# Reshaping a minibinder against a Cytophagales histidine kinase region

The target is a signal transduction histidine kinase internal region domain-containing protein from Cytophagales, possibly just one domain of it.

Target sequence: MNNLYRLVMKDEVAGEVVLKLSDLLRFTLYESNVESIPIKSEIKFLQDYIELEKIRHHDHVSIEYDFSAIENEENKIAPLLFINFIENAFKHGVNKSRRGSWVKVILIQKSDFLEFNISNSKPTFKKTVNTIGGKGLNNISSRLKLLYPDKHLLTIEDKEEVYSVDLKIDLI

The site is mostly helical, mixing hydrophobic side chains with charged and polar ones. A 73-residue minibinder lies against it with two helices.

Starting design: SRKKFRELLDEAFDELRVAIDELQDYQLAKERRKKNNDYSSDDEKKAYEKWIEAFDRFKEMLEEAIEELEENQ

Structure prediction before any mutation:
Amino acid sequence: MNNLYRLVMKDEVAGEVVLKLSDLLRFTLYESNVESIPIKSEIKFLQDYIELEKIRHHDHVSIEYDFSAIENEENKIAPLLFINFIENAFKHGVNKSRRGSWVKVILIQKSDFLEFNISNSKPTFKKTVNTIGGKGLNNISSRLKLLYPDKHLLTIEDKEEVYSVDLKIDLI
Amino acid sequence: SRKKFRELLDEAFDELRVAIDELQDYQLAKERRKKNNDYSSDDEKKAYEKWIEAFDRFKEMLEEAIEELEENQ
Repeated sequence: MNNLYRLVMKDEVAGEVVLKLSDLLRFTLYESNVESIPIKSEIKFLQDYIELEKIRHHDHVSIEYDFSAIENEENKIAPLLFINFIENAFKHGVNKSRRGSWVKVILIQKSDFLEFNISNSKPTFKKTVNTIGGKGLNNISSRLKLLYPDKHLLTIEDKEEVYSVDLKIDLI
Repeated sequence: SRKKFRELLDEAFDELRVAIDELQDYQLAKERRKKNNDYSSDDEKKAYEKWIEAFDRFKEMLEEAIEELEENQ
């Protein structure tokens, strides 16, 4: 009896994973190749990505995200502004550690401002992350300068036990 | 098997990350072209081709994962 319930539950999780991957495929192919999208669409994409990372890592990571502080979810933003920071948090902070890893993500929108904050634990292996490195982070930095000139502030803090990113954007 | 499905999921996720990175390169190339009419069409075309290649690999891995899931039903 318990084995049957576990098999059914695992089949349901597998089905959800396939559906979420299909949704991410649709977003990346059809929905994100425009100049701007509603914040709610970006949030949906980020939630689906984070939920897949949770399933992938299961008991190895504590993941907390809060996207509830959104005054106007119809405000438009350029697509794919936050995914590289989330990918990096999982790639460098969690995927290389199996002990006490965590990721915390917060997105706040009020008035004409948007603030994204992500932090992650650092792995027990020594690893230096001293710059906005990697192809994705260089790309998003270039996009921010092009799309939100003088209307964004990106701050990165690389501390001994915590890596943090804060991105503020003026939507007007 | 469930082990095989997890391996296919991990591979699909890795290809998704590549596809997202290539899409962002393509978006940046388009955004630069839109702001500068003297644009490099070669850079945009190369970025588009890389995105499509990464997208096709992601699609293939997703299809394999779906087949593995169906075989376990």

Every structure and binding outcome here is computed, not measured. Each round changes the working design, the best one so far, and is compared with it.

## Round 1: p.Leu16Asp/p.Arg32Asn

This variant is predicted to be a compromised binder, so the starting design stays. Binder Asp16 still lies against target Leu24, but puts a charge where two leucines met. Binder Asn32 hardly reaches target Leu146, which the longer arginine rested on. Either could be costly, since shielding a carboxylate from water and losing packing are both usually unfavorable.

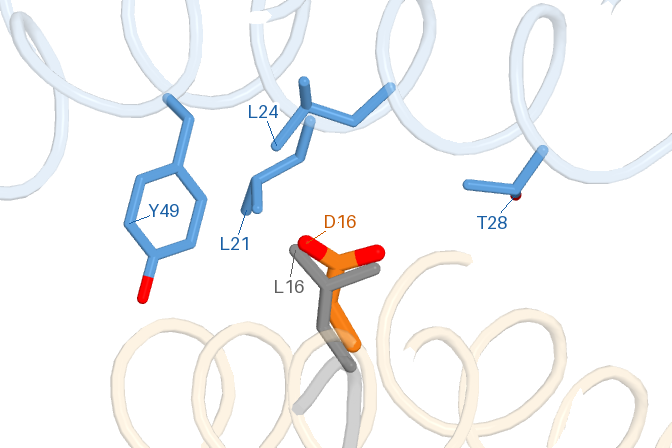
Binder p.Leu16Asp near target Leu24, with the old side chain in gray, the new one in orange and target residues in blue. These views use one predicted model apiece and draw its polar contacts as dashes; the discussion ignores those that don't recur across predictions.

## Round 2: p.Arg2Tyr/p.Leu23Thr/p.Phe55Trp

On the target, this trio is a predicted wash and is set aside. Binder Tyr2 keeps the contact with target Lys10 but gives up arginine's salt bridge to Asp11. The smaller binder Thr23 holds target Leu80 and lets go of Thr28, which binder Trp55 now reaches alongside Leu25 and Leu29. Gains and losses may cancel.

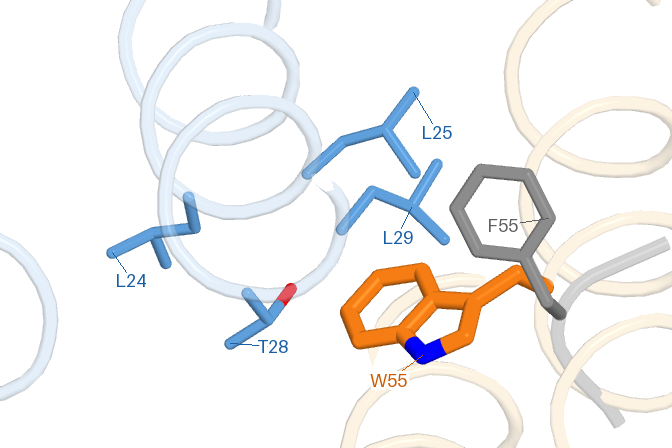
Binder p.Phe55Trp beside target Leu25, Thr28 and Leu29.

## Round 3: p.Phe13Met/p.Gln27Val/p.Leu69Phe

Modelled binding resembles that of the working design, which stays. Binder Met13 covers the same target residues as phenylalanine (Tyr49, Leu52, Glu53 and Arg56), suggesting that a flexible hydrophobic chain can substitute for the ring. Binder Val27 loses a hydrogen bond to the backbone of target Ser32 and only grazes Leu80 and Arg143. Binder Phe69 adds target Asp11 to its Ala14 contact.

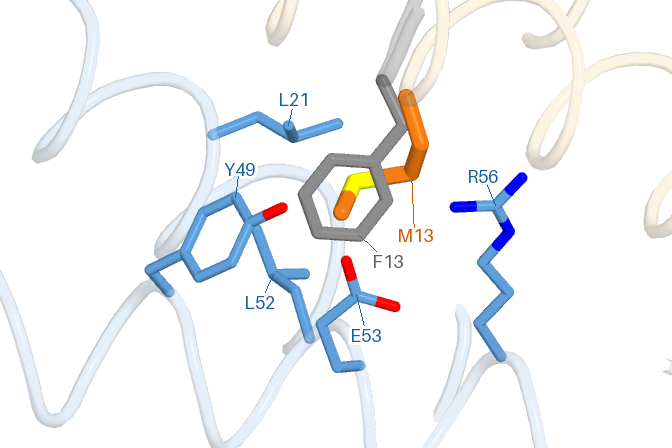
Binder p.Phe13Met among target Tyr49, Leu52, Glu53 and Arg56.

## Round 4: p.Asp21Gln/p.Lys35Asp

In the modelled complex, this variant binds about as favorably as the working design and is not kept. Binder Asp21 hydrogen-bonds to target Asn84 but sits near the like-charged Glu87. Glutamine makes no lasting contact, perhaps shedding an attraction and a repulsion together. Binder residue 35 touches target Leu146 with either charge.

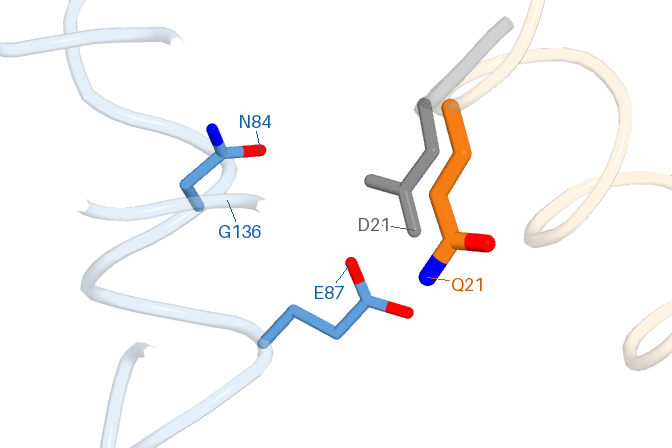
Binder p.Asp21Gln near target Asn84 and Glu87.

## Round 5: p.Arg2Tyr/p.Leu23Thr/p.Leu69Tyr

In predicted binding, this combination is an improvement and becomes the working design. Binder Tyr2 hydrogen-bonds to target Asp11 in place of the salt bridge, while binder Tyr69 leans on that aspartate instead of Ala14. Binder Thr23 again keeps only target Leu80. Elsewhere, binder Phe13 gains target Leu21 and binder Ile20 gains target Tyr49.

The first two changes also appeared in round 2, which hints that Tyr69 matters. That round included Trp55, however, so the comparison is not clean.

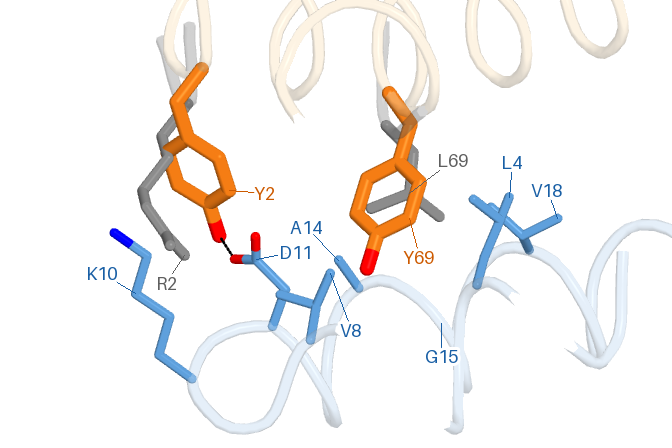
Binder p.Leu69Tyr and p.Arg2Tyr around target Lys10, Asp11 and Ala14.

## Round 6: p.Tyr2Lys/p.Leu9Tyr/p.Arg17Tyr

This variant is expected to be a poorer binder and is dropped. Binder Lys2 loses the bond to target Asp11. Binder Tyr9 extends beyond target Val17 to Leu21, Arg56 and the Leu52 backbone. Binder Tyr17 trades a salt bridge with target Glu53 and a hydrogen bond to Tyr49 for hydrogen bonds to Glu53 and Arg56, plus packing.

Despite the new contacts, binder Ile20 leaves target Phe45. The added bulk may disturb the helix's fit, though the lost polar interactions could also be responsible.

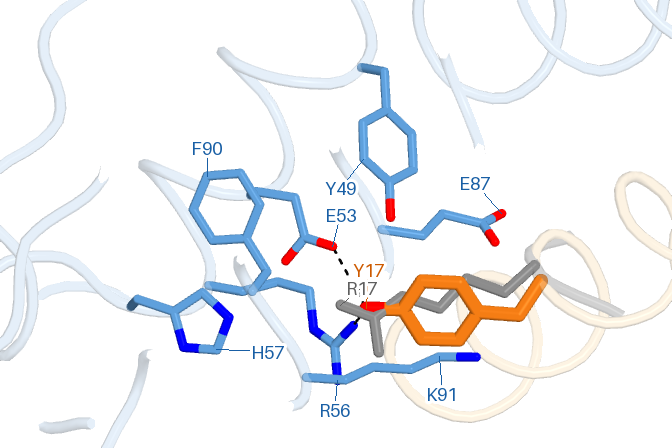
Binder p.Arg17Tyr among target Tyr49, Glu53, Arg56, Glu87 and Lys91.

## Round 7: p.Trp51Tyr/p.Phe55Asp

The models point to a probable impairment, and neither change is kept. Binder Tyr51 stays on target Leu29 and adds a hydrogen bond to its backbone. Binder Asp55 also touches Leu29, but abandons target Leu25 and Thr28. Since tryptophan was tolerated at 55 in round 2, a plausible reading is that this leucine-rich patch prefers a large nonpolar surface to a small charged one.

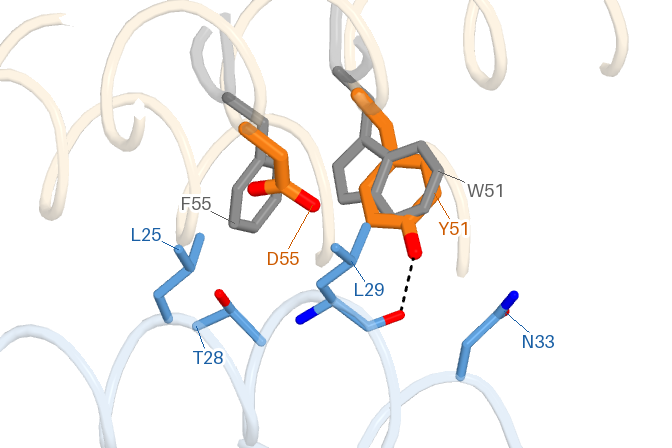
Binder p.Phe55Asp and p.Trp51Tyr facing target Leu25, Thr28 and Leu29.

## Round 8: p.Gln27Leu/p.Lys35Tyr

Predicted binding surpasses that of the working design, and both changes carry forward. Binder Leu27 gives up the hydrogen bond to target Ser32's backbone and settles against target Arg143, whose long carbon stem can support nonpolar packing. Valine barely reached it in round 3. Binder Tyr35, like the lysine before it, only skims target Leu146 and Leu147. Leu27 offers the more visible explanation, but it is not tested alone.

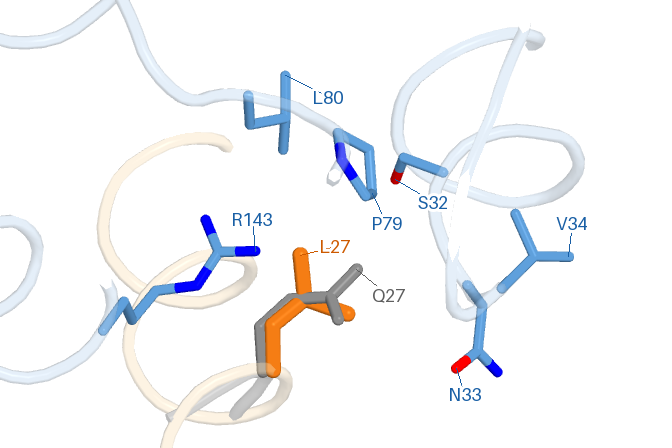
Binder p.Gln27Leu near target Ser32, Leu80 and Arg143.

## Round 9: p.Phe13Tyr/p.Asp25Phe/p.Glu31Lys

In the predicted complex, this variant binds less favorably, so the working design stands. Binder Tyr13 loses target Tyr49, which both phenylalanine and methionine reached. Binder Phe25 replaces a hydrogen bond to target Asn139 with packing. Binder Lys31 switches its salt bridge from target Arg143 to Glu35, and the bridge from binder Asp14 to target Arg56 also disappears. The disrupted polar pairings may explain the decline, but no single change can be blamed.

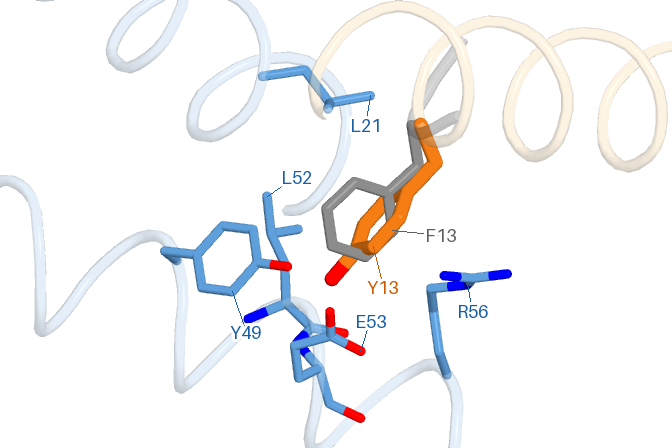
Binder p.Phe13Tyr among target Leu21, Tyr49, Leu52, Glu53 and Arg56.

## Round 10: p.Leu28Glu/p.Tyr69Asp

For computed binding, this pair is a step backward and is discarded. Binder Glu28 keeps leucine's contacts with target Asn139, Ser142 and Arg143 and adds a hydrogen bond to Ser142, although tucking in a charge may cost more than that bond returns. Binder Tyr69, by now hydrogen-bonded to the backbone of target Asp11, becomes an aspartate with no stable contact. A short acid seems ill suited to reaching an acidic neighbor.

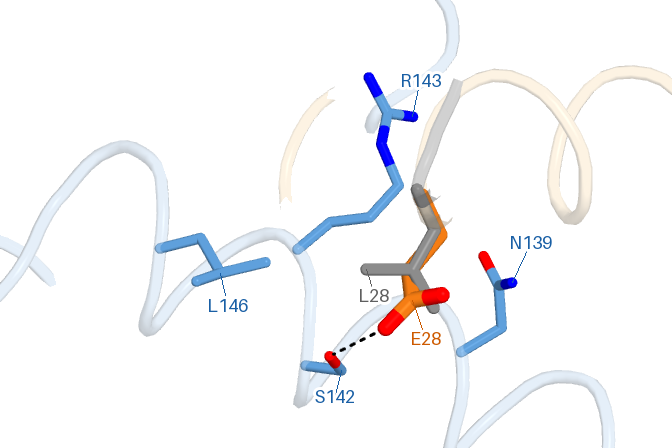
Binder p.Leu28Glu against target Asn139, Ser142 and Arg143.

## Round 11: p.Arg6Glu/p.Leu9Ala

This variant is modelled as an improved binder and becomes the working design. Binder Glu6 touches target Met9, where arginine had no regular partner. Binder Ala9 retains only a trace of leucine's contact with target Val17, but its neighbors gain: binder Tyr2, Phe5 and Tyr69 pick up target Ala14, Val17 and Gly15, respectively.

A small residue at 9 may let the helices settle closer, which would fit the setback with bulky tyrosine in round 6. Glu6 could contribute too.

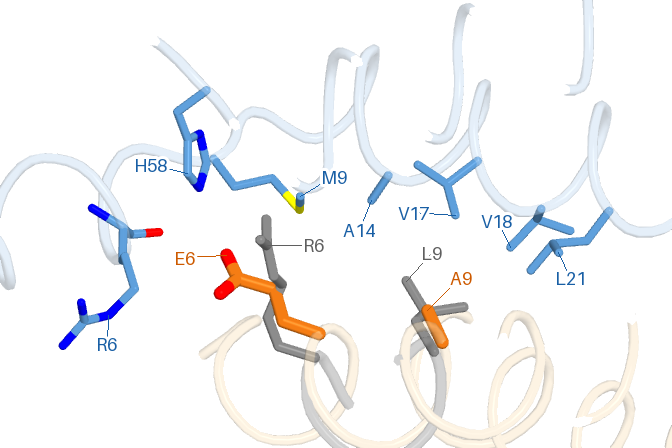
Binder p.Leu9Ala and p.Arg6Glu near target Met9, Val17 and Leu21.

## Round 12: p.Gln24Gly/p.Leu27Ile

The prediction here is a probable wash, and the working design stays. Binder Gly24 loses glutamine's hydrogen bonds to target Asn84, Arg143 and the Leu80 backbone, keeping only its own backbone bond to Asn139. Binder Ile27 rests on target Leu80 instead of Arg143. The contacts do not explain why these losses cost so little.

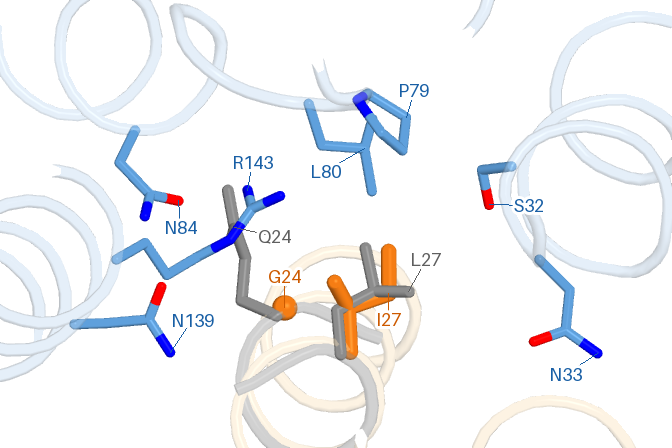
Binder p.Gln24Gly and p.Leu27Ile near target Leu80, Asn84, Asn139 and Arg143.

## Round 13: p.Ala19Asn/p.Lys45Gln

Computed binding is close to that of the working design, so the pair is left behind. Binder Asn19 forms a hydrogen bond to target Thr28 that alanine could not, but binder Phe55 loses its contact with that threonine, possibly an even exchange. Binder residue 45 has no steady target contact in either form.

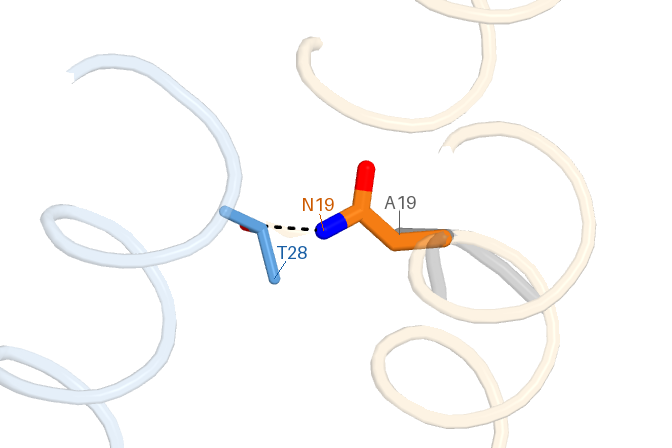
Binder p.Ala19Asn beside target Thr28.

## Round 14: p.Tyr2Trp/p.Glu6Asp

In the model, this variant binds about as well as the working design and is not adopted. Binder Trp2 covers target Asp11 and Ala14 without tyrosine's hydrogen bond, while the shorter binder Asp6 no longer reaches target Met9. Neither lost interaction appears essential.

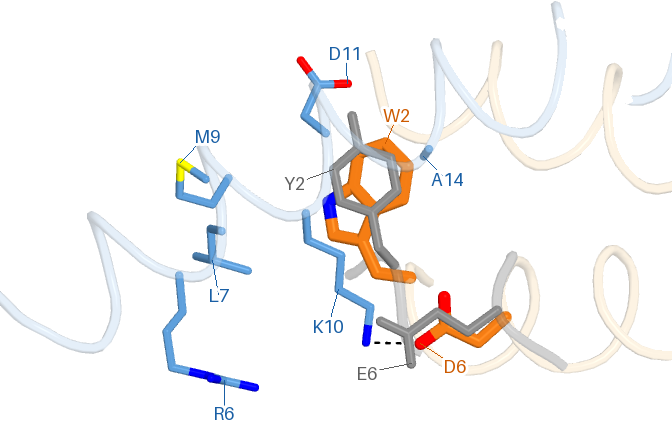
Binder p.Tyr2Trp and p.Glu6Asp near target Met9, Asp11 and Ala14.

## Round 15: p.Arg32Leu/p.Tyr69Phe

In predicted binding, this pair is neither a gain nor a loss, and the working design is unchanged. Binder Leu32 rests on target Leu146 as arginine did, suggesting that reach counts for more than charge there. Binder Phe69 keeps tyrosine's contacts with target Ala14, Gly15 and Val18, so the hydroxyl seems dispensable in this design.

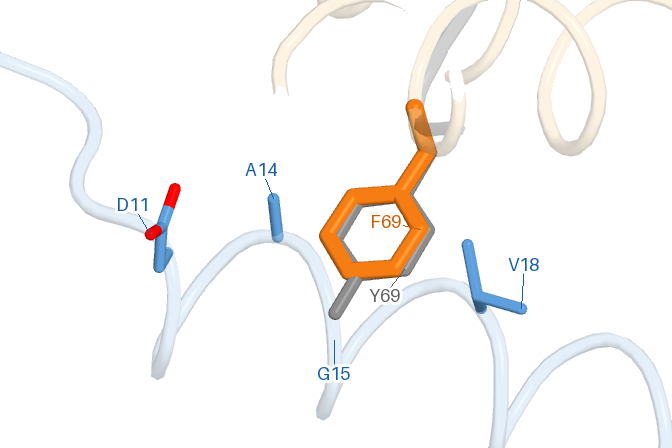
Binder p.Tyr69Phe against target Ala14, Gly15 and Val18.

## What the target wants

The best design is the one from round 11. It carries p.Arg2Tyr/p.Arg6Glu/p.Leu9Ala/p.Leu23Thr/p.Gln27Leu/p.Lys35Tyr/p.Leu69Tyr and is predicted to bind far better than the start, with a confidently modelled interface.

Final design: SYKKFEELADEAFDELRVAIDETQDYLLAKERRKYNNDYSSDDEKKAYEKWIEAFDRFKEMLEEAIEEYEENQ

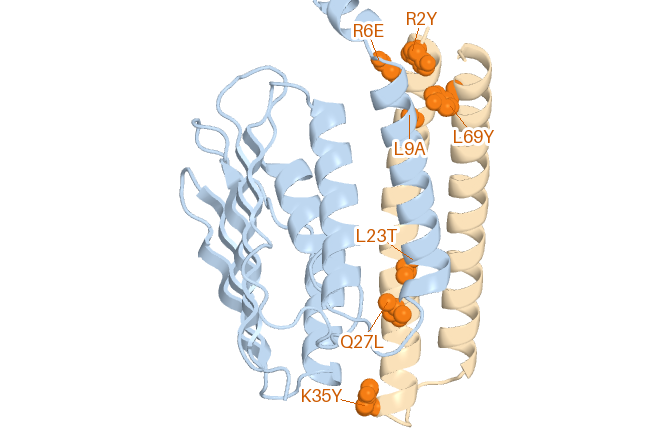
The final complex, with the target in pale blue, the binder in pale orange and side chains that differ from the start as orange spheres.

Because the changes came in groups, preferences at single positions are inferences. The predictions favor a broad hydrophobic face. On the binder's first helix, Phe13, Leu16 and Ile20 cover the target's Leu21, Leu24, Tyr49 and Ile83 region, while Leu27 and Leu28 rest on target Arg143. On the second, Trp51, Phe55, Phe58 and Leu62 line target Leu21, Leu25 and Leu29.

Around target Asp11 to Val18, the models favor aromatic rings at binder positions 2, 5 and 69, with a small residue at 9. The best design also keeps salt bridges from binder Asp10 and Asp14 to target Arg56, binder Arg17 to target Glu53, binder Glu31 to target Arg143, and binder Lys34 to target Glu35.

The predictions argue against acids at binder positions 16, 28, 55 and 69, tyrosine at 9, 13 or 17, and charge reversal at 31. An extra hydrogen bond offers little assurance: what these models seem to reward is close nonpolar packing with the surrounding charge pairs intact.